# Mutating a nanobody against bleomycin resistance protein

Target, bleomycin resistance protein: MKCNKAIPILRMFDYDKAVEFYINWLGFKIDWEHTFEKNTPVYMQISLHGIELHLSEHHGDCSPGAHIHIDCTGLKAFHKEIIDKKYKYNRPGLEKTFYGTWAVTVNDPFFNKITFNEELTEAEKQNDN

Starting nanobody, numbered sequentially along the chain: AVQLQASGGGFVQPGGSLRLSCAASGFTSDDITIGWFRQAPGKEREFVSYIRWSTGLTYYEDSVKGRFTISRDNSKNTVYLQMNSLRAEDTATYYCAAKEGGRGRLSEENYDYWGQGTQVTVSS

The predicted pose of the binder on its target:
């Protein structure tokens, strides 16, 4: 058996709120969406900078309250980009963690959390002491 | 009866701009989504953009993001598609369509009402 990647499935309760949060604010794109019939629950893939997530309105696919941890680079620029959009429901900080990273945590409308995490540079580690 | 009328197409040079209009009538609810689709000769119809009437929520296909802007005018029951920085690959017949409810907005099969197309041609 060979595995290529893991794609988290997150619970969503409202398609519009998911689009507002993930696409219009965070900058994810919708790669595809699926409904069995018109105006039935949506299952979709979204992506951002190589990370793929699935969002599901289907009751049995997943529970709400997931927390996804994403290691990345360029987090300060990303943080500025999302703050500059002035999204009215989230205004996350750029925080230093006790284990030597920058972190930005966002809370979606469905009780899921996403933490974007980037290692501090050597200069940043020394300056924090 | 629900009716949609698309207009504003024409000929333009690359880098030019056009504004399409979609006049909507006959809806009894503001729980609708207006979408723009386009079809180039020999190609399948593809999604371009949508706007949710009640909230103004918008979405754009990647190839048009930053160049096209969808908007609405509630007083005229009209949706506009402002197309800037037009390219040859934007040449197509553009259709506006409408659906009730909020789910499945990217696929043409989910749209119940369709306007006549308006031709956009981008060439030097």
């Amino acid at each position: 058996m060979k595995c290529n990647k893991a794609i988290p499935i997150l619970r969503m309760f409202d398609y519009d709120k998911a689009v507002e949060f993930y696409i219009n604010w965070l900058g994810f794109k919708i790669d595809w969406e699926h409904t069995f019939e018109k105006n039935t629950p949506v299952y979709m893939q979204i992506s951002l900078h190589g990370i793929e997530l699935h969002l599901s309105e289907h009751h049995g696919d997943c529970s709400p309250g997931a927390h996804i941890h994403i290691d990345c680079t360029g987090l300060k620029a990303f943080h500025k980009e999302i703050i500059d959009k002035k999204y009215k429901y989230n205004r996350p900080g750029l925080e230093k963690t006790f284990y030597g990273t920058w972190a930005v945590t966002v809370n979606d409308p469905f009780f899921n959390k996403i933490t974007f995490n980037e290692e501090l540079t050597e200069a940043e580690k020394q300056n924090d002491n | 009866a629900v009716q949609l009328q698309a207009s504003g197409g024409g000929f333009v040079q690359p880098g030019g701009s056009l504004r399409l209009s979609c006049a909507a009538s006959g809806f009894t609810s503001d729980d609708i989504t207006i979408g723009w689709f386009r079809q180039a000769p020999g190609k399948e119809r593809e999604f371009v953009s949508y706007i949710r009437w009640s909230t103004g929520l918008t979405y754009y296909e990647d190839s048009v993001k930053g160049r096209f802007t969808i908007s609405r005018d509630n007083s005229k029951n009209t949706v506009y598609l402002q197309m800037n920085s037009l390219r040859a690959e934007d040449t197509a017949t553009y259709y506006c369509a409408a659906k009730e409810g909020g789910r499945g907005r990217l696929s043409e099969e989910n749209y119940d009402y369709w306007g006549q197309g308006t031709q956009v041609t981008v060439s030097s």

Every structure and outcome here reflects a computed view of the interface, not a laboratory measurement.

1. What happens on mutating binder tyrosine 59 to tryptophan and asparagine 110 to aspartate? The pair is predicted to destabilize the complex. In the parent, the best design so far, Tyr59 rests against target Ile23 and Ile30, while Asn110 grazes target Thr35 and Lys38. The mutant cannot be placed reliably, so crowding by the larger ring is only a guess.

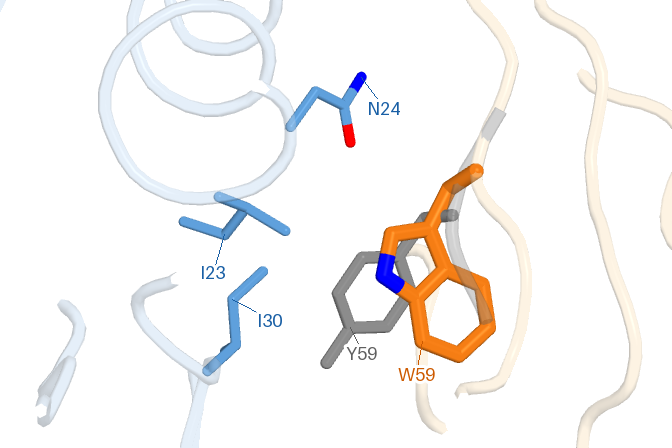
Tyrosine 59 to tryptophan, with the old side chain gray, the new one orange, and target Ile23, Asn24 and Ile30 blue. The close-ups each come from a single predicted structure, whose polar contacts are dashed; the text follows the consensus of the predictions, so the two can differ.

2. What about tyrosine 50 to phenylalanine with tyrosine 59 to arginine? This is a far poorer predicted binder, with no dependable pose. Binder Tyr50 only brushes target Tyr15 and Val19 in the parent. Putting a charge where Tyr59 meets two target isoleucines may be costly, though neither mutation is tested alone.

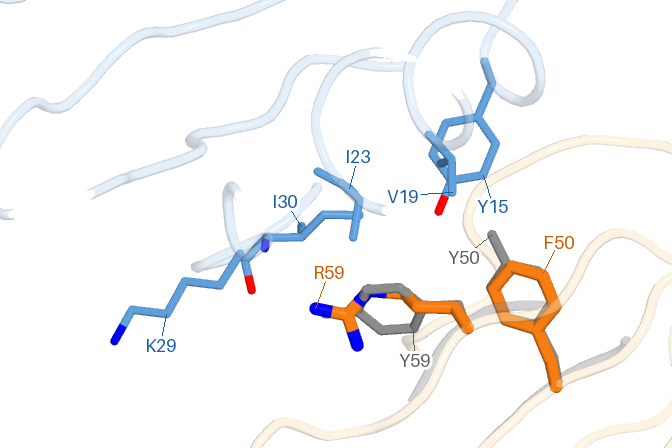
Tyrosine 59 to arginine and tyrosine 50 to phenylalanine, near target Tyr15, Val19, Ile23 and Ile30.

3. How do asparagine 110 to glutamine and aspartate 112 to tryptophan fare? Predicted binding is about the same, and the parent stays. Binder Gln110 hydrogen-bonds to target Thr35, while Trp112 replaces a salt bridge to target Lys38 with packing. Gains and losses may cancel.

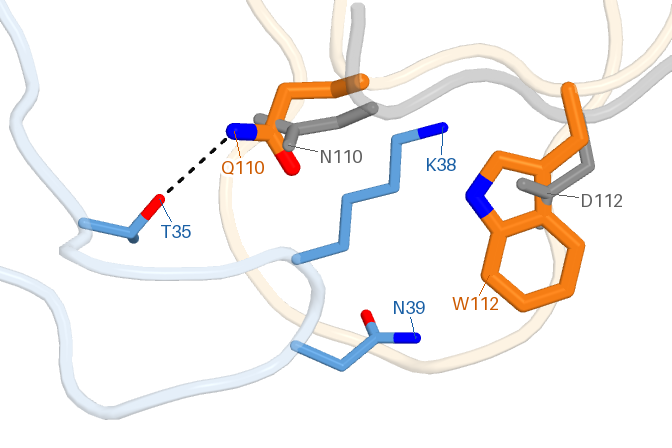
Asparagine 110 to glutamine and aspartate 112 to tryptophan, near target Thr35, Lys38 and Asn39.

4. What does leucine 106 to asparagine do? The modelled interaction gets weaker. Binder Leu106 lies against target Ile30 and Glu33. An amide may suit that spot poorly, but the mutant's placement is too uncertain to tell.

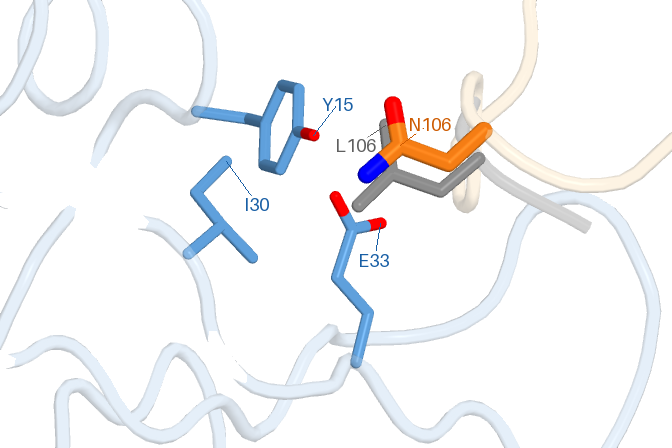
Leucine 106 to asparagine, beside target Tyr15, Ile30 and Glu33.

5. What follows from threonine 58 to asparagine? The mutation is computed to be roughly neutral and is not kept. Either residue hydrogen-bonds to target Asn24 through the backbone, which probably explains the tolerance.

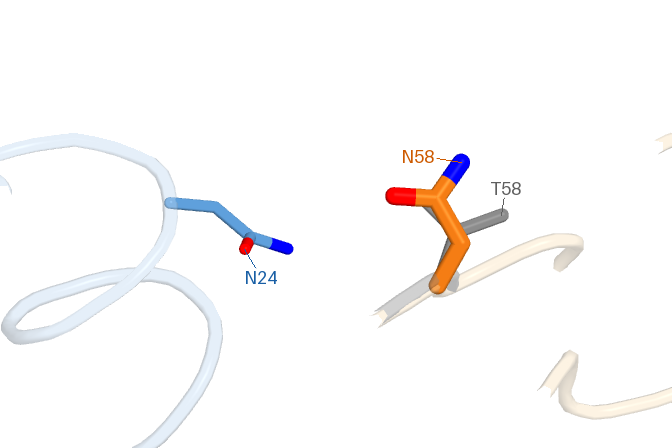
Threonine 58 to asparagine, beside target Asn24.

6. How does lysine 99 to alanine fare? It is predicted to stabilize the complex, and this mutant becomes the parent. In the binder's CDR3 loop, Lys99 and the Glu100 backbone both lose hydrogen bonds to target Asn39, and Ala99 makes no lasting contact. The contacts do not explain the gain; perhaps a long, positive side chain is unwelcome near target Lys38.

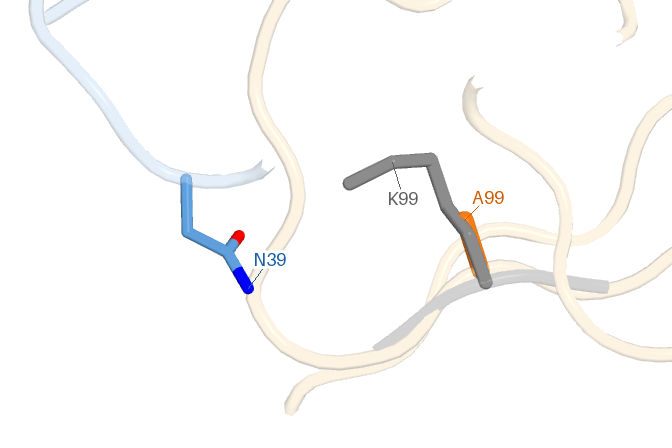
Lysine 99 to alanine, beside target Asn39.

7. What about leucine 57 to methionine with threonine 58 to tyrosine? Together they are computed to be highly unfavorable. In the parent's CDR2, Leu57 nestles against the target's helical Asp16, Val19 and Glu20, next to the backbone bond from binder Thr58. Longer or bulkier residues may spoil this fit, though no reliable pose emerges.

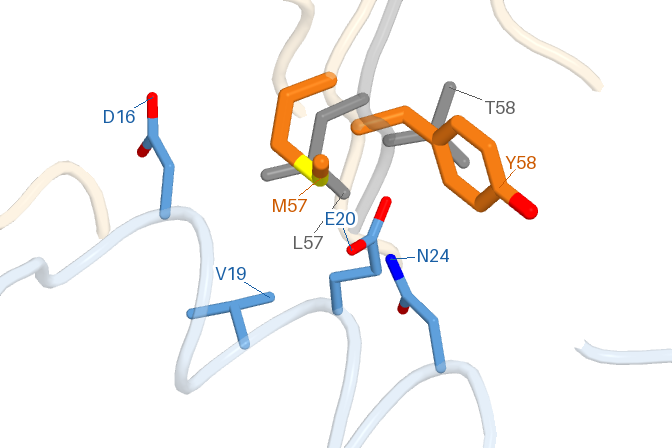
Leucine 57 to methionine and threonine 58 to tyrosine, near target Asp16, Val19, Glu20 and Asn24.

8. What does isoleucine 32 to tyrosine do? It gives a poorer predicted binder. Neither residue at this CDR1 position keeps contact with the target, so the interface offers no explanation.

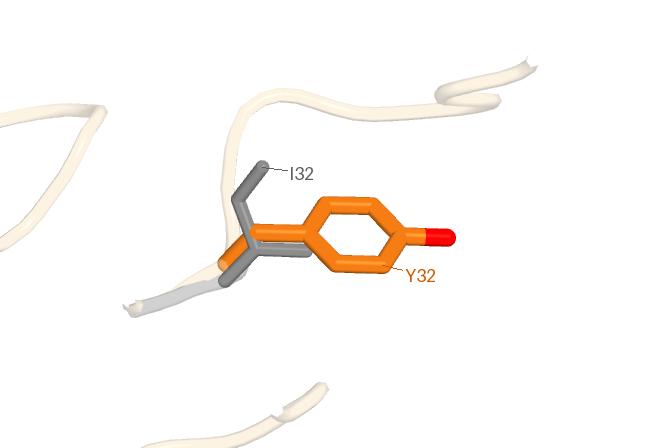
Isoleucine 32 to tyrosine, with no target residue close enough to draw.

9. What comes of leucine 57 to asparagine and glycine 101 to alanine? The modelled interaction gets much weaker, and the pose becomes uncertain. A polar amide probably cannot replace leucine against target Val19. Alanine might also restrict the binder loop where Gly101 skims target Asn39.

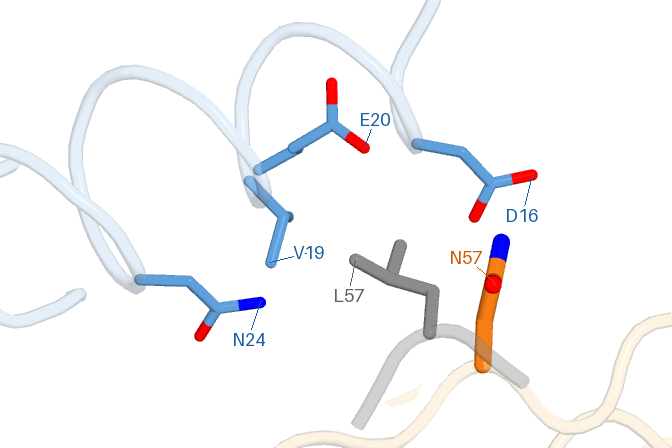
Leucine 57 to asparagine, beside target Asp16, Val19, Glu20 and Asn24.

10. How do arginine 105 to tyrosine and serine 107 to glutamine fare? They are computed to be favorable, and both carry forward. Binder Tyr105 gives up arginine's salt bridge to target Asp16, retains contact with target Tyr15 and Glu33, and adds a backbone hydrogen bond to Tyr15. Where Ser107 has no steady partner, the longer Gln107 lies against target Glu33 and His34 and hydrogen-bonds to Glu33 and Thr35. This network plausibly outweighs the lost charge pair.

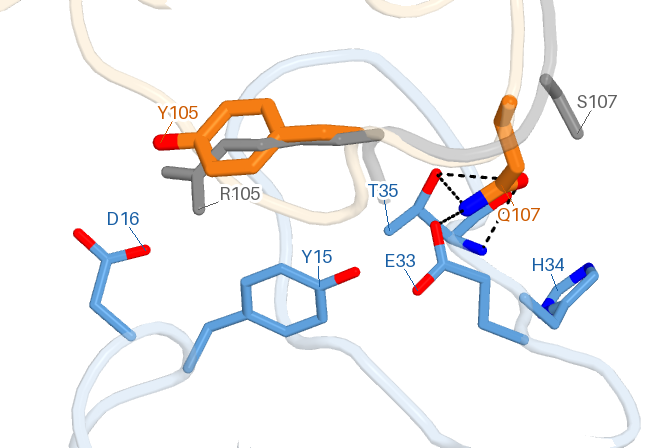
Arginine 105 to tyrosine and serine 107 to glutamine, near target Tyr15, Asp16, Glu33 and Thr35.

11. What happens with arginine 103 to glutamine and leucine 106 to isoleucine? They are predicted to destabilize the complex greatly. Binder Gln103 reduces a salt bridge with target Glu57 to a hydrogen bond and lets go of target Asn39 and Thr40. Ile106 keeps leucine's packing partners, but binder positions 106 and 107 lose hydrogen bonds to target Glu33. Either mutation could be responsible.

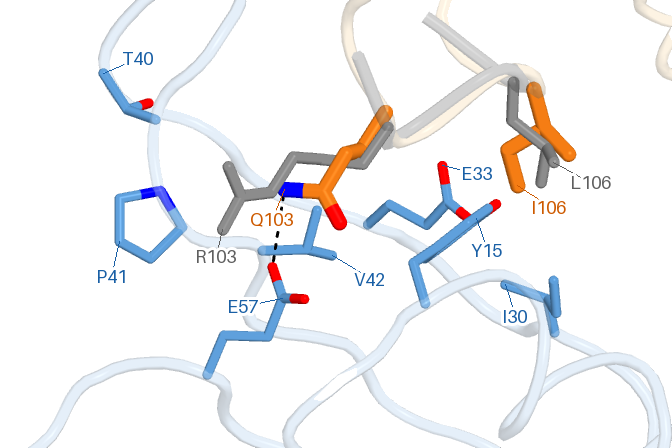
Arginine 103 to glutamine and leucine 106 to isoleucine, near target Tyr15, Ile30, Glu33 and Glu57.

12. And leucine 106 to isoleucine with tyrosine 111 to methionine? The mutant is a much poorer predicted binder. Position 111 has no steady target contact before or after, yet binder Gln107 again loses its bond to target Glu33, and binder Tyr105 its bond to target Tyr15. The repeated loss suggests that isoleucine, branched close to the backbone, disturbs the loop.

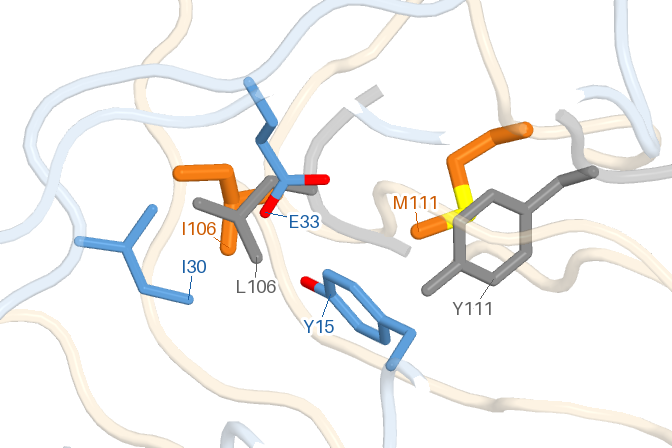
Leucine 106 to isoleucine and tyrosine 111 to methionine, with target Tyr15, Ile30 and Glu33.

13. What comes of serine 54 to lysine and asparagine 110 to leucine? The modelled interaction gets stronger, and both join the parent. Binder position 54 has no lasting contact either way. Leu110 trades a hydrogen bond to target Thr35 for packing and a backbone bond with target Lys38, which binder Tyr105 now also touches. Binder Arg103 switches its salt bridge from target Glu57 to Glu33, and binder Gly104 gains a backbone bond to target Asp16. The benefit may come from this wider CDR3 rearrangement.

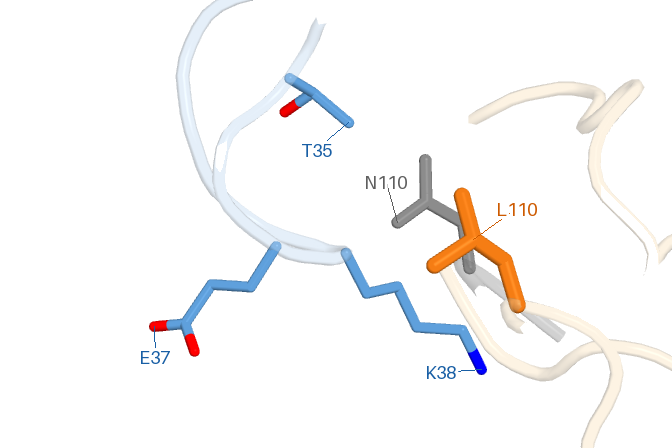
Asparagine 110 to leucine, beside target Thr35, Glu37 and Lys38.

14. What does alanine 99 to arginine do? It is computed to be strongly unfavorable. Binder Arg99 hydrogen-bonds to target Asn39, but backbone bonds to target Lys38 and Asp16 disappear, and binder Arg103 returns to target Glu57. As with lysine, a long, positive residue here seems to cost more than its hydrogen bond earns.

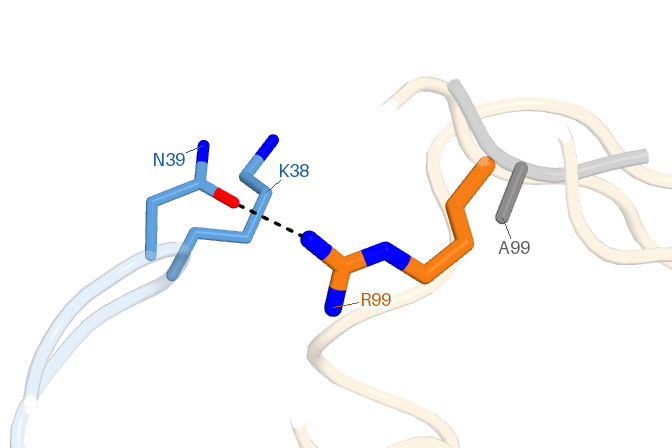
Alanine 99 to arginine, beside target Lys38 and Asn39.

15. What about arginine 103 to glutamate with leucine 106 to tyrosine? The modelled interaction gets far weaker, leaving no trustworthy pose. Charge reversal could turn the salt bridge with target Glu33 into repulsion, and tyrosine may be too bulky beside target Ile30.

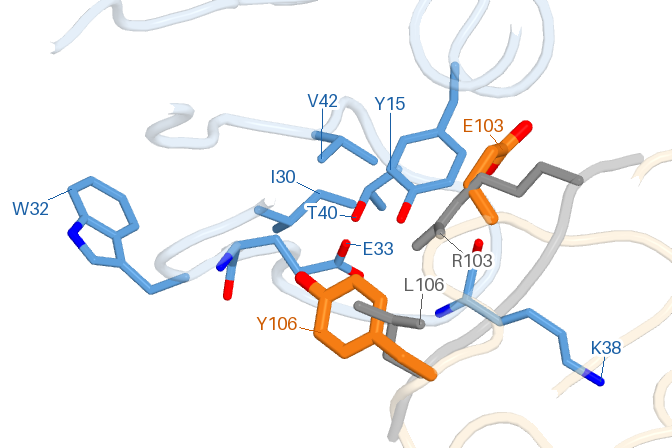
Arginine 103 to glutamate and leucine 106 to tyrosine, laid onto the parent's pose near target Tyr15, Ile30, Glu33 and Val42.

16. How do leucine 57 to isoleucine and tyrosine 105 to tryptophan fare? The pair is predicted to destabilize the complex. Binder Trp105 still leans on target Lys38, but Ile57 loses target Val19, which binder Tyr59 now touches. Leucine's shape may matter here, although tryptophan could share the blame.

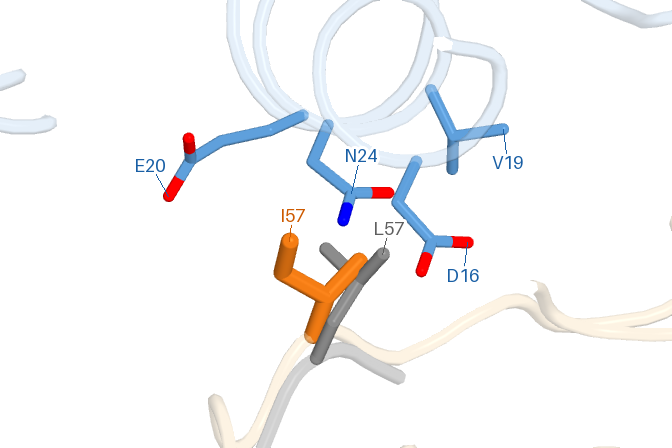
Leucine 57 to isoleucine, beside target Asp16, Val19, Glu20 and Asn24.

17. What follows from leucine 106 to serine? Predicted binding hardly changes, and the parent stays. Binder Ser106 gives up the packing against target Ile30 and Glu33, and binder Leu110 its packing against target Lys38. The contacts do not explain this tolerance, but leucine at 106 appears dispensable in this parent.

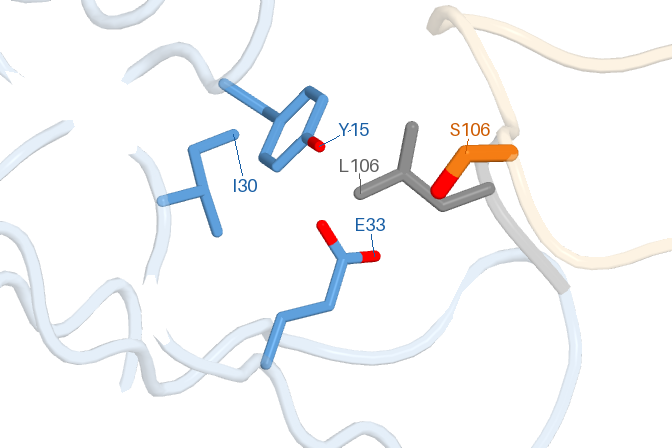
Leucine 106 to serine, beside target Tyr15, Ile30 and Glu33.

The best design carries Lys54, Ala99, Tyr105, Gln107 and Leu110. It is a far better predicted binder than the start, with a confidently modelled interface.

Its sequence: AVQLQASGGGFVQPGGSLRLSCAASGFTSDDITIGWFRQAPGKEREFVSYIRWKTGLTYYEDSVKGRFTISRDNSKNTVYLQMNSLRAEDTATYYCAAAEGGRGYLQEELYDYWGQGTQVTVSS

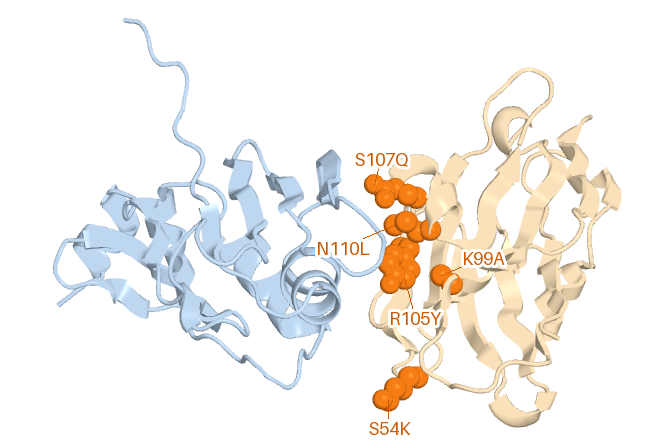
The final complex, with the target pale blue, the binder pale orange and the mutated side chains as orange spheres.

For this target, the predictions favor a CDR2 that fits the helical surface. Binder Arg52 pairs with target Asp16, Leu57 covers target Val19, the backbone at 58 bonds to target Asn24, and Tyr59 lies on target Ile23 and Ile30.

In CDR3, they favor a small residue at 99, a positive Arg103 near target Glu33, and Tyr105, Leu110 and acidic Asp112 around target Lys38, supported by backbone bonds from binder Glu100 and Gly104. Tyr105 arrives with Gln107, and Leu110 with Lys54, so individual credit is uncertain; neither Gln107 nor Lys54 is among the final contacts.

The predictions argue against lysine or arginine at binder position 99 and against asparagine at 106, although serine is tolerated there. On the evidence of paired mutations only, they also discourage isoleucine or tyrosine at 106 and replacing Leu57, Tyr59 or Arg103.